# Minibinder edits against an Mrr-like N-terminal domain protein

The target is a restriction system protein Mrr-like N-terminal domain-containing protein from a Crocinitomicaceae bacterium.

Target sequence: MDSREQLQKSLVCMSLKTFIMSVPKQEDAFYPLLDVLAHGKPMWYENMRKRAKEKHFMHLDSIDLIATHSNGQPLLLNRMGWAKINLCIAGFIRTPARDVVQITEAGLAIWKRGTCGWKDLHATAEWQQKMGSEMPK

Starting binder: MTLELTLDGLEATVTQTRPPDPDGDDDDYPYVELDVIVKTDDKDRAVAVFDRIAERLGENGEAMEVEDLGDGRYREILVPPASAVPALEDQ

Here is the predicted structure of the unmutated complex.
Amino acid sequence: MDSREQLQKSLVCMSLKTFIMSVPKQEDAFYPLLDVLAHGKPMWYENMRKRAKEKHFMHLDSIDLIATHSNGQPLLLNRMGWAKINLCIAGFIRTPARDVVQITEAGLAIWKRGTCGWKDLHATAEWQQKMGSEMPK
Amino acid sequence: MTLELTLDGLEATVTQTRPPDPDGDDDDYPYVELDVIVKTDDKDRAVAVFDRIAERLGENGEAMEVEDLGDGRYREILVPPASAVPALEDQ
């Protein structure tokens, strides 16, 4: 195998690894989820994830087919699921009924800032109270 | 670990999975992922079983969407505190 062929195979491998490593992390989904809920009305959970993917992650359709979580779910969908859970813990999203999600007033306030990260979640009284009560002292 | 339960005349399995490392969660995070599957083609009955399991966990966590697996099974991923899981083993 000549040097050009080895280099080309290496570049393909690097591209695949870079593509997989670019799958949005849970934190990268916080603002997209709030954004699609910012209209303030209740939404089906499935529609929340679908709209967030379409608006903020449409270039990643192939990732659902390639990257999977150990529980068998597509990795992006699992990360959005965890993002919703942690946004709920922080009090930015609520679940008024089974499989229904809705942004809270606190969630709207963070959404208006244009970004949302772990520091924003950790700073809420709701997060600190829940994490304090569920962790060993 | 996998628990087999019978609730409301239906068979359910509860498998504890670990959150994936790509999510970046701290080892101090107190919640765990339970993959709950109920064998039925009746969604309302499956939801009732999921609610019974959540009640046994003390309703101290969140859940992902109920999924229809398309083969006579429904799935819900429950996210309770790790400290709540032993309550399922006493049933």
């Amino acid at each position: 195998m000549d040097s050009r062929e080895q280099l080309q195979k290496s570049l393909v491998c690097m591209s695949l690894k870079t593509f997989i490593m670019s799958v949005p992390k849970q934190e990268d989904a916080f603002y997209p989820l709030l954004d699609v809920l910012a209209h303030g009305k209740p939404m089906w959970y499935e529609n929340m994830r679908k709209r967030a993917k379409e608006k903020h992650f449409m270039h990643l359709d192939s990732i659902d087919l390639i990257a999977t979580h150990s529980n068998g779910q597509p990795l992006l969908l699992n990360r959005m699921g965890w993002a919703k859970i942690n946004l709920c813990i922080a009090g930015f999203i609520r679940t008024p009924a089974r499989d229904v999600v809705q942004i809270t007033e606190a969630g709207l306030a963070i959404w208006k800032r244009g970004t949302c990260g772990w520091k924003d979640l950790h700073a809420t009284a709701e997060w600190q109270q829940k994490m304090g009560s569920e962790m060993p002292k | 670990m996998t628990l087999e339960l019978t609730l409301d005349g239906l068979e359910a399995t509860v498998t504890q999975t670990r959150p994936p490392d790509p999510d970046g969660d701290d080892d101090d995070y107190p919640y765990v992922e339970l993959d709950v599957i109920v064998k039925t083609d009746d969604k309302d009955r499956a939801v009732a079983v999921f609610d019974r399991i959540a009640e046994r966990l003390g309703e101290n966590g969140e859940a992902m969407e109920v999924e229809d697996l398309g083969d006579g099974r429904y799935r819900e991923i429950l996210v309770p505190p790790a400290s709540a899981v032993p309550a399922l083993e006493d049933q």

All structures and binding changes described here are computed predictions, not measurements.

## Tyr29Leu

The binder loop edit Tyr29Leu makes predicted affinity fall sharply from that of the starting design, which remains the template. Tyr29 packs against the target's Trp82, Trp127 and Met131 and hydrogen-bonds to its Asn86, whereas leucine keeps no steady contact. Hydrophobicity alone seems insufficient without the ring and hydroxyl.

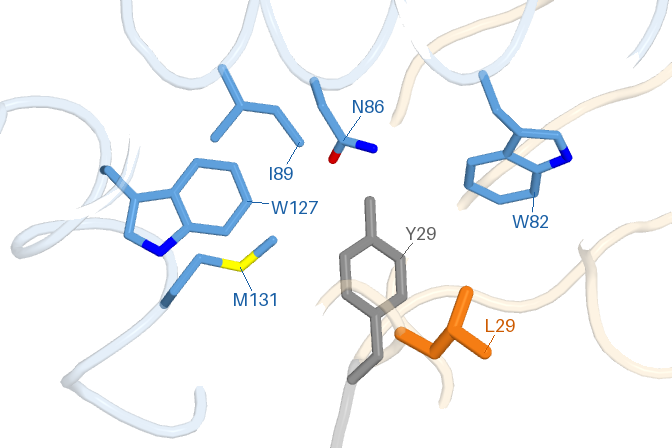
Tyr29Leu near Trp82, Asn86, Trp127 and Met131, with the old side chain gray, the new one orange and target residues blue. Dashes in these pictures mark polar contacts in a single prediction; the text goes by what most predictions agree on, which may be fewer bonds.

## Tyr29Ser, Asp51Glu and Glu62Ile

With Tyr29Ser, Asp51Glu and Glu62Ile, predicted affinity falls steeply, and the candidate cannot be placed reliably on the target. In the template, the binder's Asp51, in helix 1, forms a salt bridge with target Arg98, and its loop residue Glu62 lies against target Ile85 and Cys88. Losing the Tyr29 ring is a plausible cause, but the effects cannot be separated.

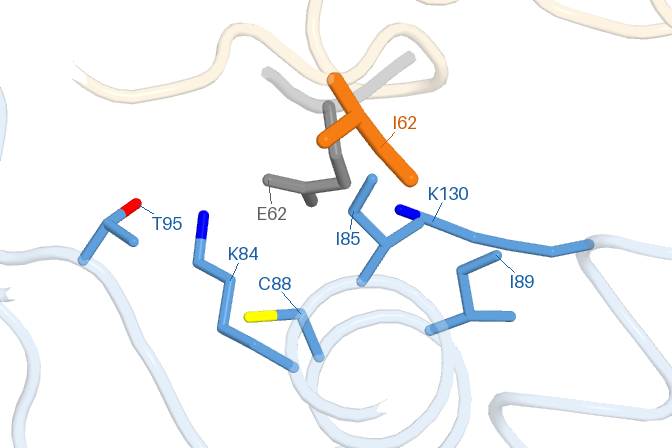
Glu62Ile, laid onto the template's pose, near target Lys84, Ile85, Cys88 and Lys130.

## Asp23Gln, Asp25Leu and Ala63Asp

The loop edits Asp23Gln, Asp25Leu and Ala63Asp bring a large fall in predicted affinity and leave the binding position uncertain. In the template, binder Asp23 only grazes target Gln26, Asp25 has no steady partner, and Ala63 makes a backbone hydrogen bond to target Lys84. These sparse contacts do not explain the loss.

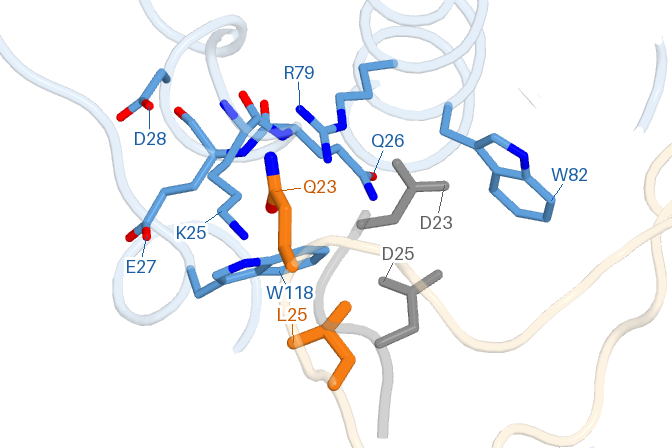
Asp23Gln and Asp25Leu, laid onto the template's pose, near target Lys25, Gln26, Arg79 and Trp82.

## Glu33Asp

Predicted affinity falls sharply with Glu33Asp, and no dependable pose emerges. The binder's loop residue Glu33 hydrogen-bonds to target Asn71, Asn78 and Trp82, and also packs against that tryptophan. Aspartate keeps the charge but is one methylene shorter, which suggests that this network depends on reach.

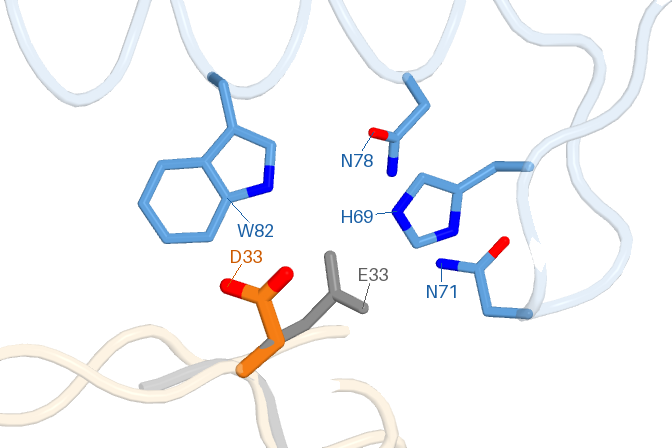
Glu33Asp, laid onto the template's pose, near target His69, Asn71, Asn78 and Trp82.

## Tyr29Val

Tyr29Val causes a steep fall in predicted affinity, with no reliable placement of the binder. Small, branched valine probably cannot span the target surface from Trp82 to Met131 as tyrosine does, and its side chain offers no hydrogen bond to target Asn86.

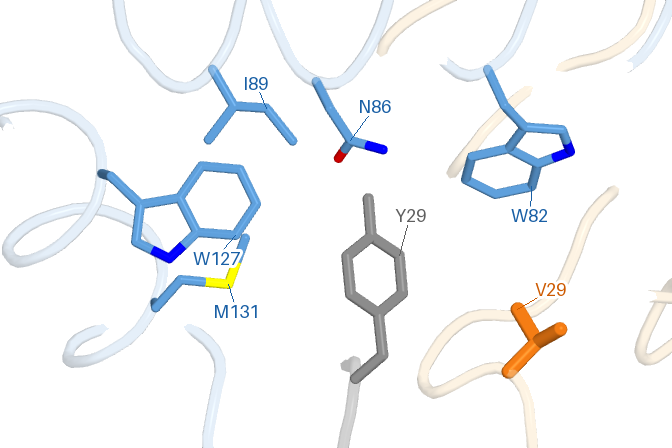
Tyr29Val, laid onto the template's pose, near target Trp82, Asn86, Trp127 and Met131.

## Thr17Ser

With Thr17Ser, predicted affinity rises, and this candidate becomes the template. Neither residue at this binder loop position touches the target steadily. Elsewhere, binder Pro20 loses contact with target His69, and binder Tyr29 with target Trp127. The contacts do not account for the gain, which may come from a change in loop conformation.

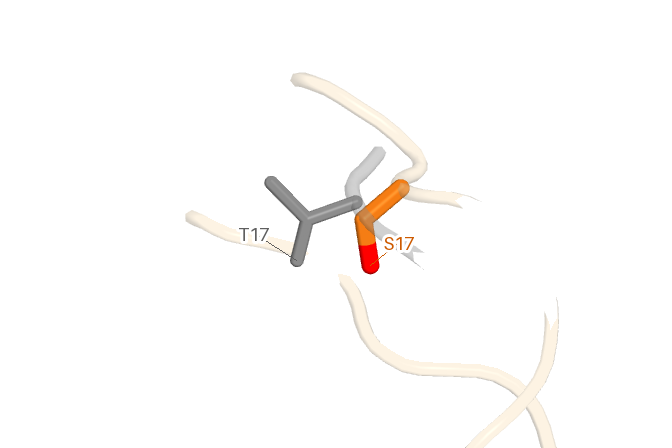
Thr17Ser, with no target residue close enough to be drawn.

## Asp21Phe, Asp23Tyr and Val66Lys

Combining the loop edits Asp21Phe, Asp23Tyr and Val66Lys makes predicted affinity fall a long way. All three original residues touch the target only lightly. In a shifted pose, binder Phe21 packs against target Trp82, and Tyr23 against target Trp127 and Met131. Binder Lys66 pairs with target Asp99 but sits near the like-charged Arg98.

The binder's Asp28, Val47 and Glu65 lose their packing against target Met135, Arg98 and Tyr45, respectively. The new contacts appear not to repay the rearrangement, though no single edit can be blamed.

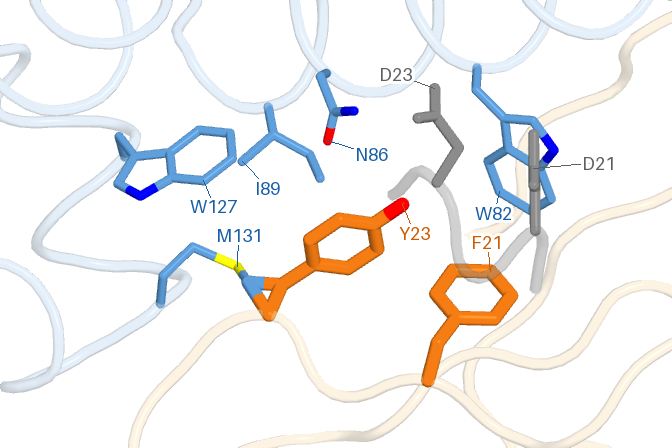
Asp23Tyr and Asp21Phe, with the old binder laid onto the new pose, near target Trp82, Trp127 and Met131.

## Ala63Ser

On its own, Ala63Ser makes predicted affinity fall. Binder Ser63 keeps the backbone hydrogen bond to target Lys84, but the pose moves. The binder's Asp21 and Pro22 gain contacts, while its Pro20, Asp28 and Tyr29 lose packing against target Trp82, Met135 and Met131, respectively. The cost seems to lie in this shift more than in serine's local chemistry.

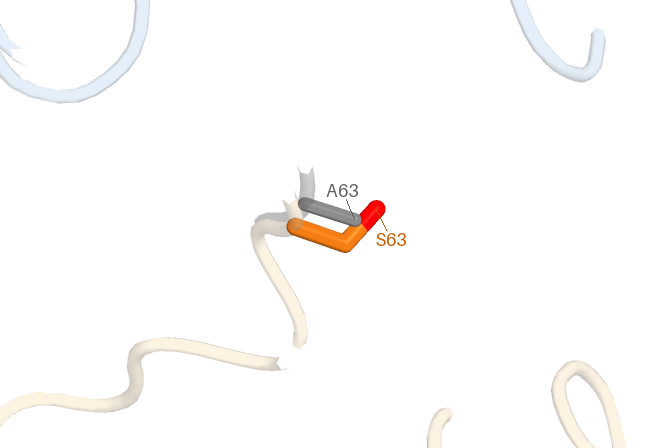
Ala63Ser, with no target residue close enough to be drawn.

## Arg18Asp

Arg18Asp leaves predicted affinity essentially unchanged, and the template is kept. Neither side chain at this binder loop position has a steady target partner, which may be why the charge reversal is tolerated. Binder Tyr29 regains target Trp127, while binder Asp28 loses target Met135.

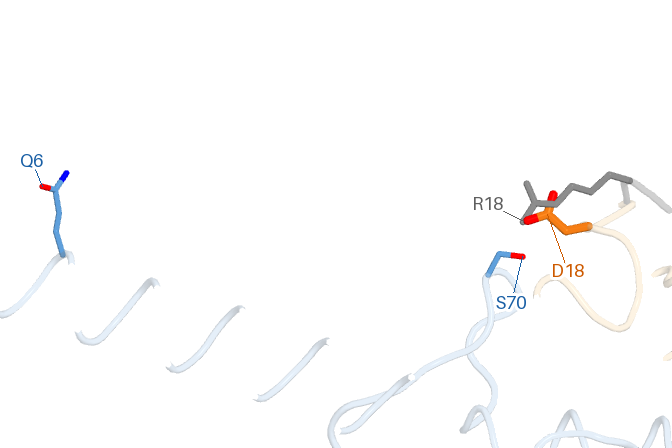
Arg18Asp near target Gln6 and Ser70.

## Arg18Lys, Asp25Leu and Glu33Thr

A large fall in predicted affinity follows Arg18Lys, Asp25Leu and Glu33Thr. Binder positions 18 and 25 have no steady contact before or after. Thr33 still packs against target Trp82 but lacks glutamate's hydrogen bond to target Asn71. The pose shifts, and binder Tyr31 bonds to target Asn86 in place of Tyr29, which also leaves target Met131. Shortening residue 33 is a likely contributor, although this candidate does not isolate it.

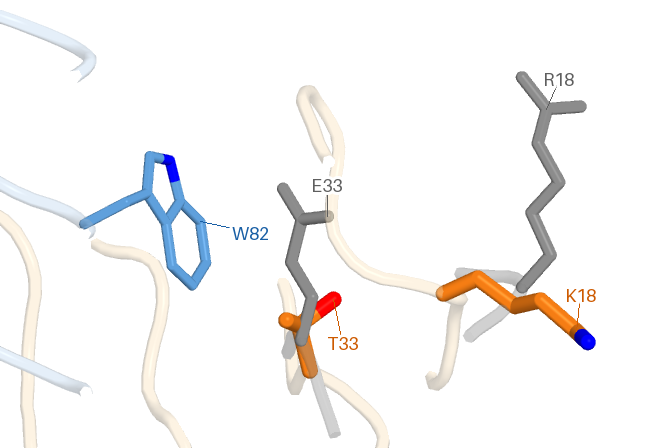
Glu33Thr and Arg18Lys, with the old binder laid onto the new pose and target Trp82 drawn.

## Asp28Asn, Tyr29Ile and Ile77Asn

For Asp28Asn, Tyr29Ile and Ile77Asn, predicted affinity falls heavily and the pose is unresolved. In the template, the binder's loop residue Asp28 rests against target Met135, and its Ile77, in strand 4, against target Gln73. Given the leucine and valine results, replacing Tyr29 could be enough to explain the loss, but the other edits may add to it.

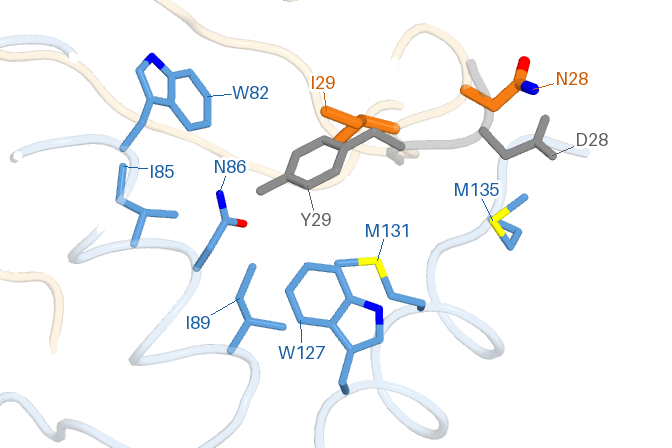
Tyr29Ile and Asp28Asn, laid onto the template's pose, near target Trp82, Asn86, Met131 and Met135.

## Arg18Asp, Asp35Asn and Ala63Ser

Together, Arg18Asp, Asp35Asn and Ala63Ser make predicted affinity rise, and all three join Ser17 in the template. Binder Asp18 now hydrogen-bonds to target Ser70. Residue 35, in binder strand 3, only brushes target Asn71 before and after, and Ser63 retains the backbone bond to target Lys84. The binder's Asp21, Tyr29 and Tyr31 gain packing against target Arg79, Trp127 and Trp82, respectively, while its Glu62 leaves target Cys88.

Alone, Arg18Asp is neutral and Ala63Ser unfavorable. The gain may therefore come from Asp35Asn or from the combination, but Asp35Asn is not tested separately.

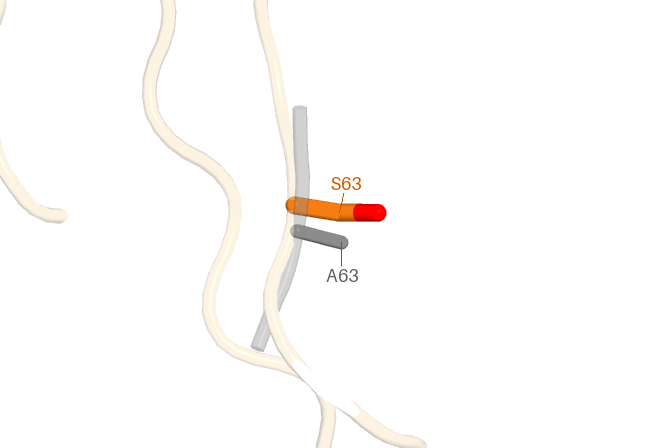
Ala63Ser, with no target residue near enough to appear.

## Glu65Lys

Predicted affinity falls with Glu65Lys. The binder's loop residue Glu65 packs against target Tyr45, Glu46 and Asp99 and hydrogen-bonds to the Glu46 backbone, despite their like charges. Lysine forms a salt bridge with target Glu46 but loses the backbone bond and the Asp99 contact, and brings a positive charge near target Arg49. Binder Ile77 also leaves target Gln73. Repulsion from Arg49 may help outweigh the new bridge.

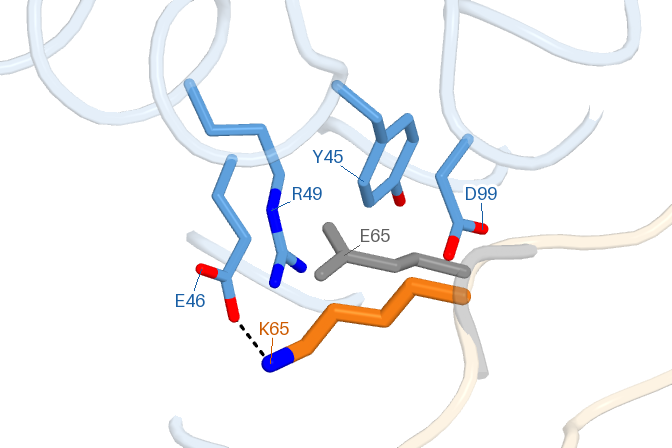
Glu65Lys near target Tyr45, Glu46, Arg49 and Asp99.

## Glu65Asp

Glu65Asp produces a rise in predicted affinity and is carried into the template. Binder Asp65 keeps the packing against target Tyr45 and forms a salt bridge with target Arg49. It gives up the backbone bond to target Glu46 but stays near that residue's charge. Binder Glu67 also gains a hydrogen bond to target Gln73. The shorter acid appears better placed to pair with Arg49, which seems a more useful partner than Glu46.

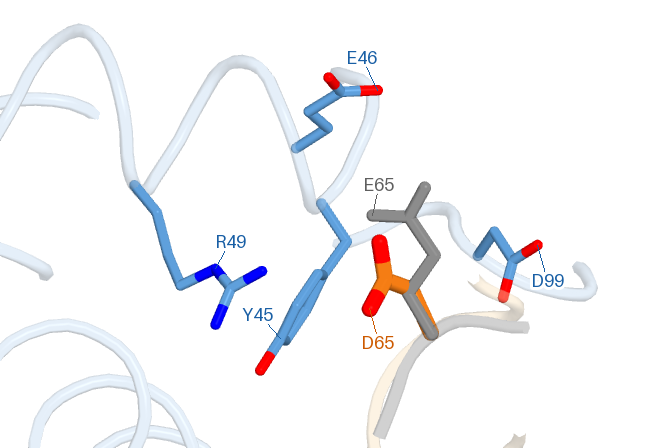
Glu65Asp near target Tyr45, Glu46, Arg49 and Asp99.

## Glu76Gln

With Glu76Gln, in binder strand 4, predicted affinity falls sharply. Glu76 forms a salt bridge with target Arg98 while lying near the like-charged target Asp99. Glutamine removes that repulsion but reduces the bridge to a hydrogen bond. Because the side chains are similar in size, charge is probably what matters here.

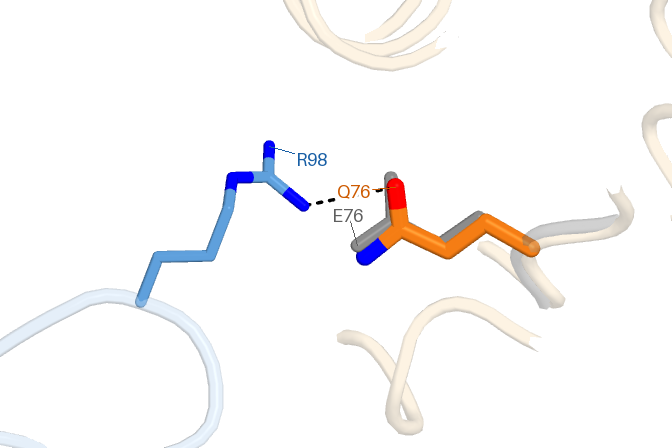
Glu76Gln beside target Arg98.

## Glu33Asn

Glu33Asn leads to a steep fall in predicted affinity, and the binder has no reliable pose. Asparagine can hydrogen-bond, but it is neutral and shorter than glutamate. Since aspartate also fares poorly, inadequate reach toward target Asn71, Asn78 and Trp82 is the simplest shared explanation.

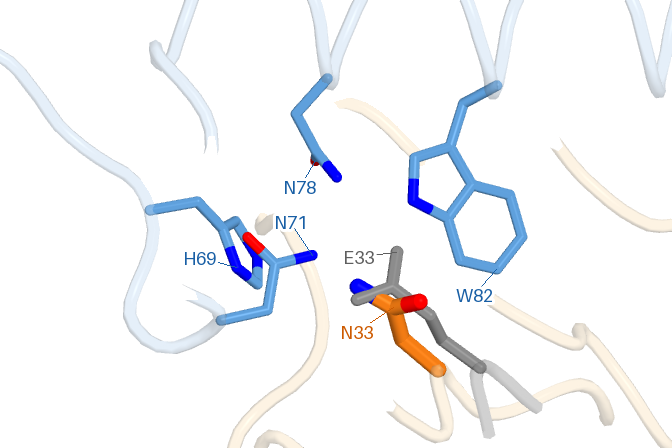
Glu33Asn, laid onto the template's pose, near target His69, Asn71, Asn78 and Trp82.

## Final design and target preferences

The best design carries Thr17Ser, Arg18Asp, Asp35Asn, Ala63Ser and Glu65Asp. Its predicted affinity is far above that of the starting binder, and its interface is modelled with confidence.

Final binder: MTLELTLDGLEATVTQSDPPDPDGDDDDYPYVELNVIVKTDDKDRAVAVFDRIAERLGENGESMDVEDLGDGRYREILVPPASAVPALEDQ

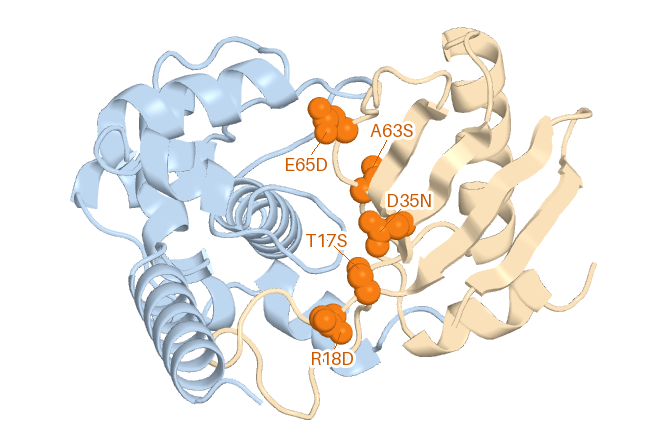
The final complex, with the target pale blue, the binder pale orange and side chains that differ from the start as orange spheres.

The predictions favor a binder that surrounds target Trp82. Binder position 29 calls for tyrosine, whose ring also reaches target Trp127 and Met131 and which hydrogen-bonds to target Asn86. Position 33 calls for glutamate, long enough to bond with target Asn71, Asn78 and Trp82. The binder's Pro20, Tyr31, Met64 and Val79 complete this packing, though they are not varied.

Around that core, the predictions favor acids facing the target's arginines: glutamate at binder position 76 for Arg98, and aspartate at 65 for Arg49. Binder Asp51 and Asp21 also pair with target Arg98 and Arg79, but neither is tested alone. Serine is preferred at binder position 17, while Asp18, Asn35 and Ser63 are supported only as a set.

The predictions argue against aliphatic replacements at binder position 29, shorter side chains at 33, a neutral amide at 76 and lysine at 65. They also disfavor new contacts gained by moving the pose, since every candidate with a shifted pose loses predicted affinity.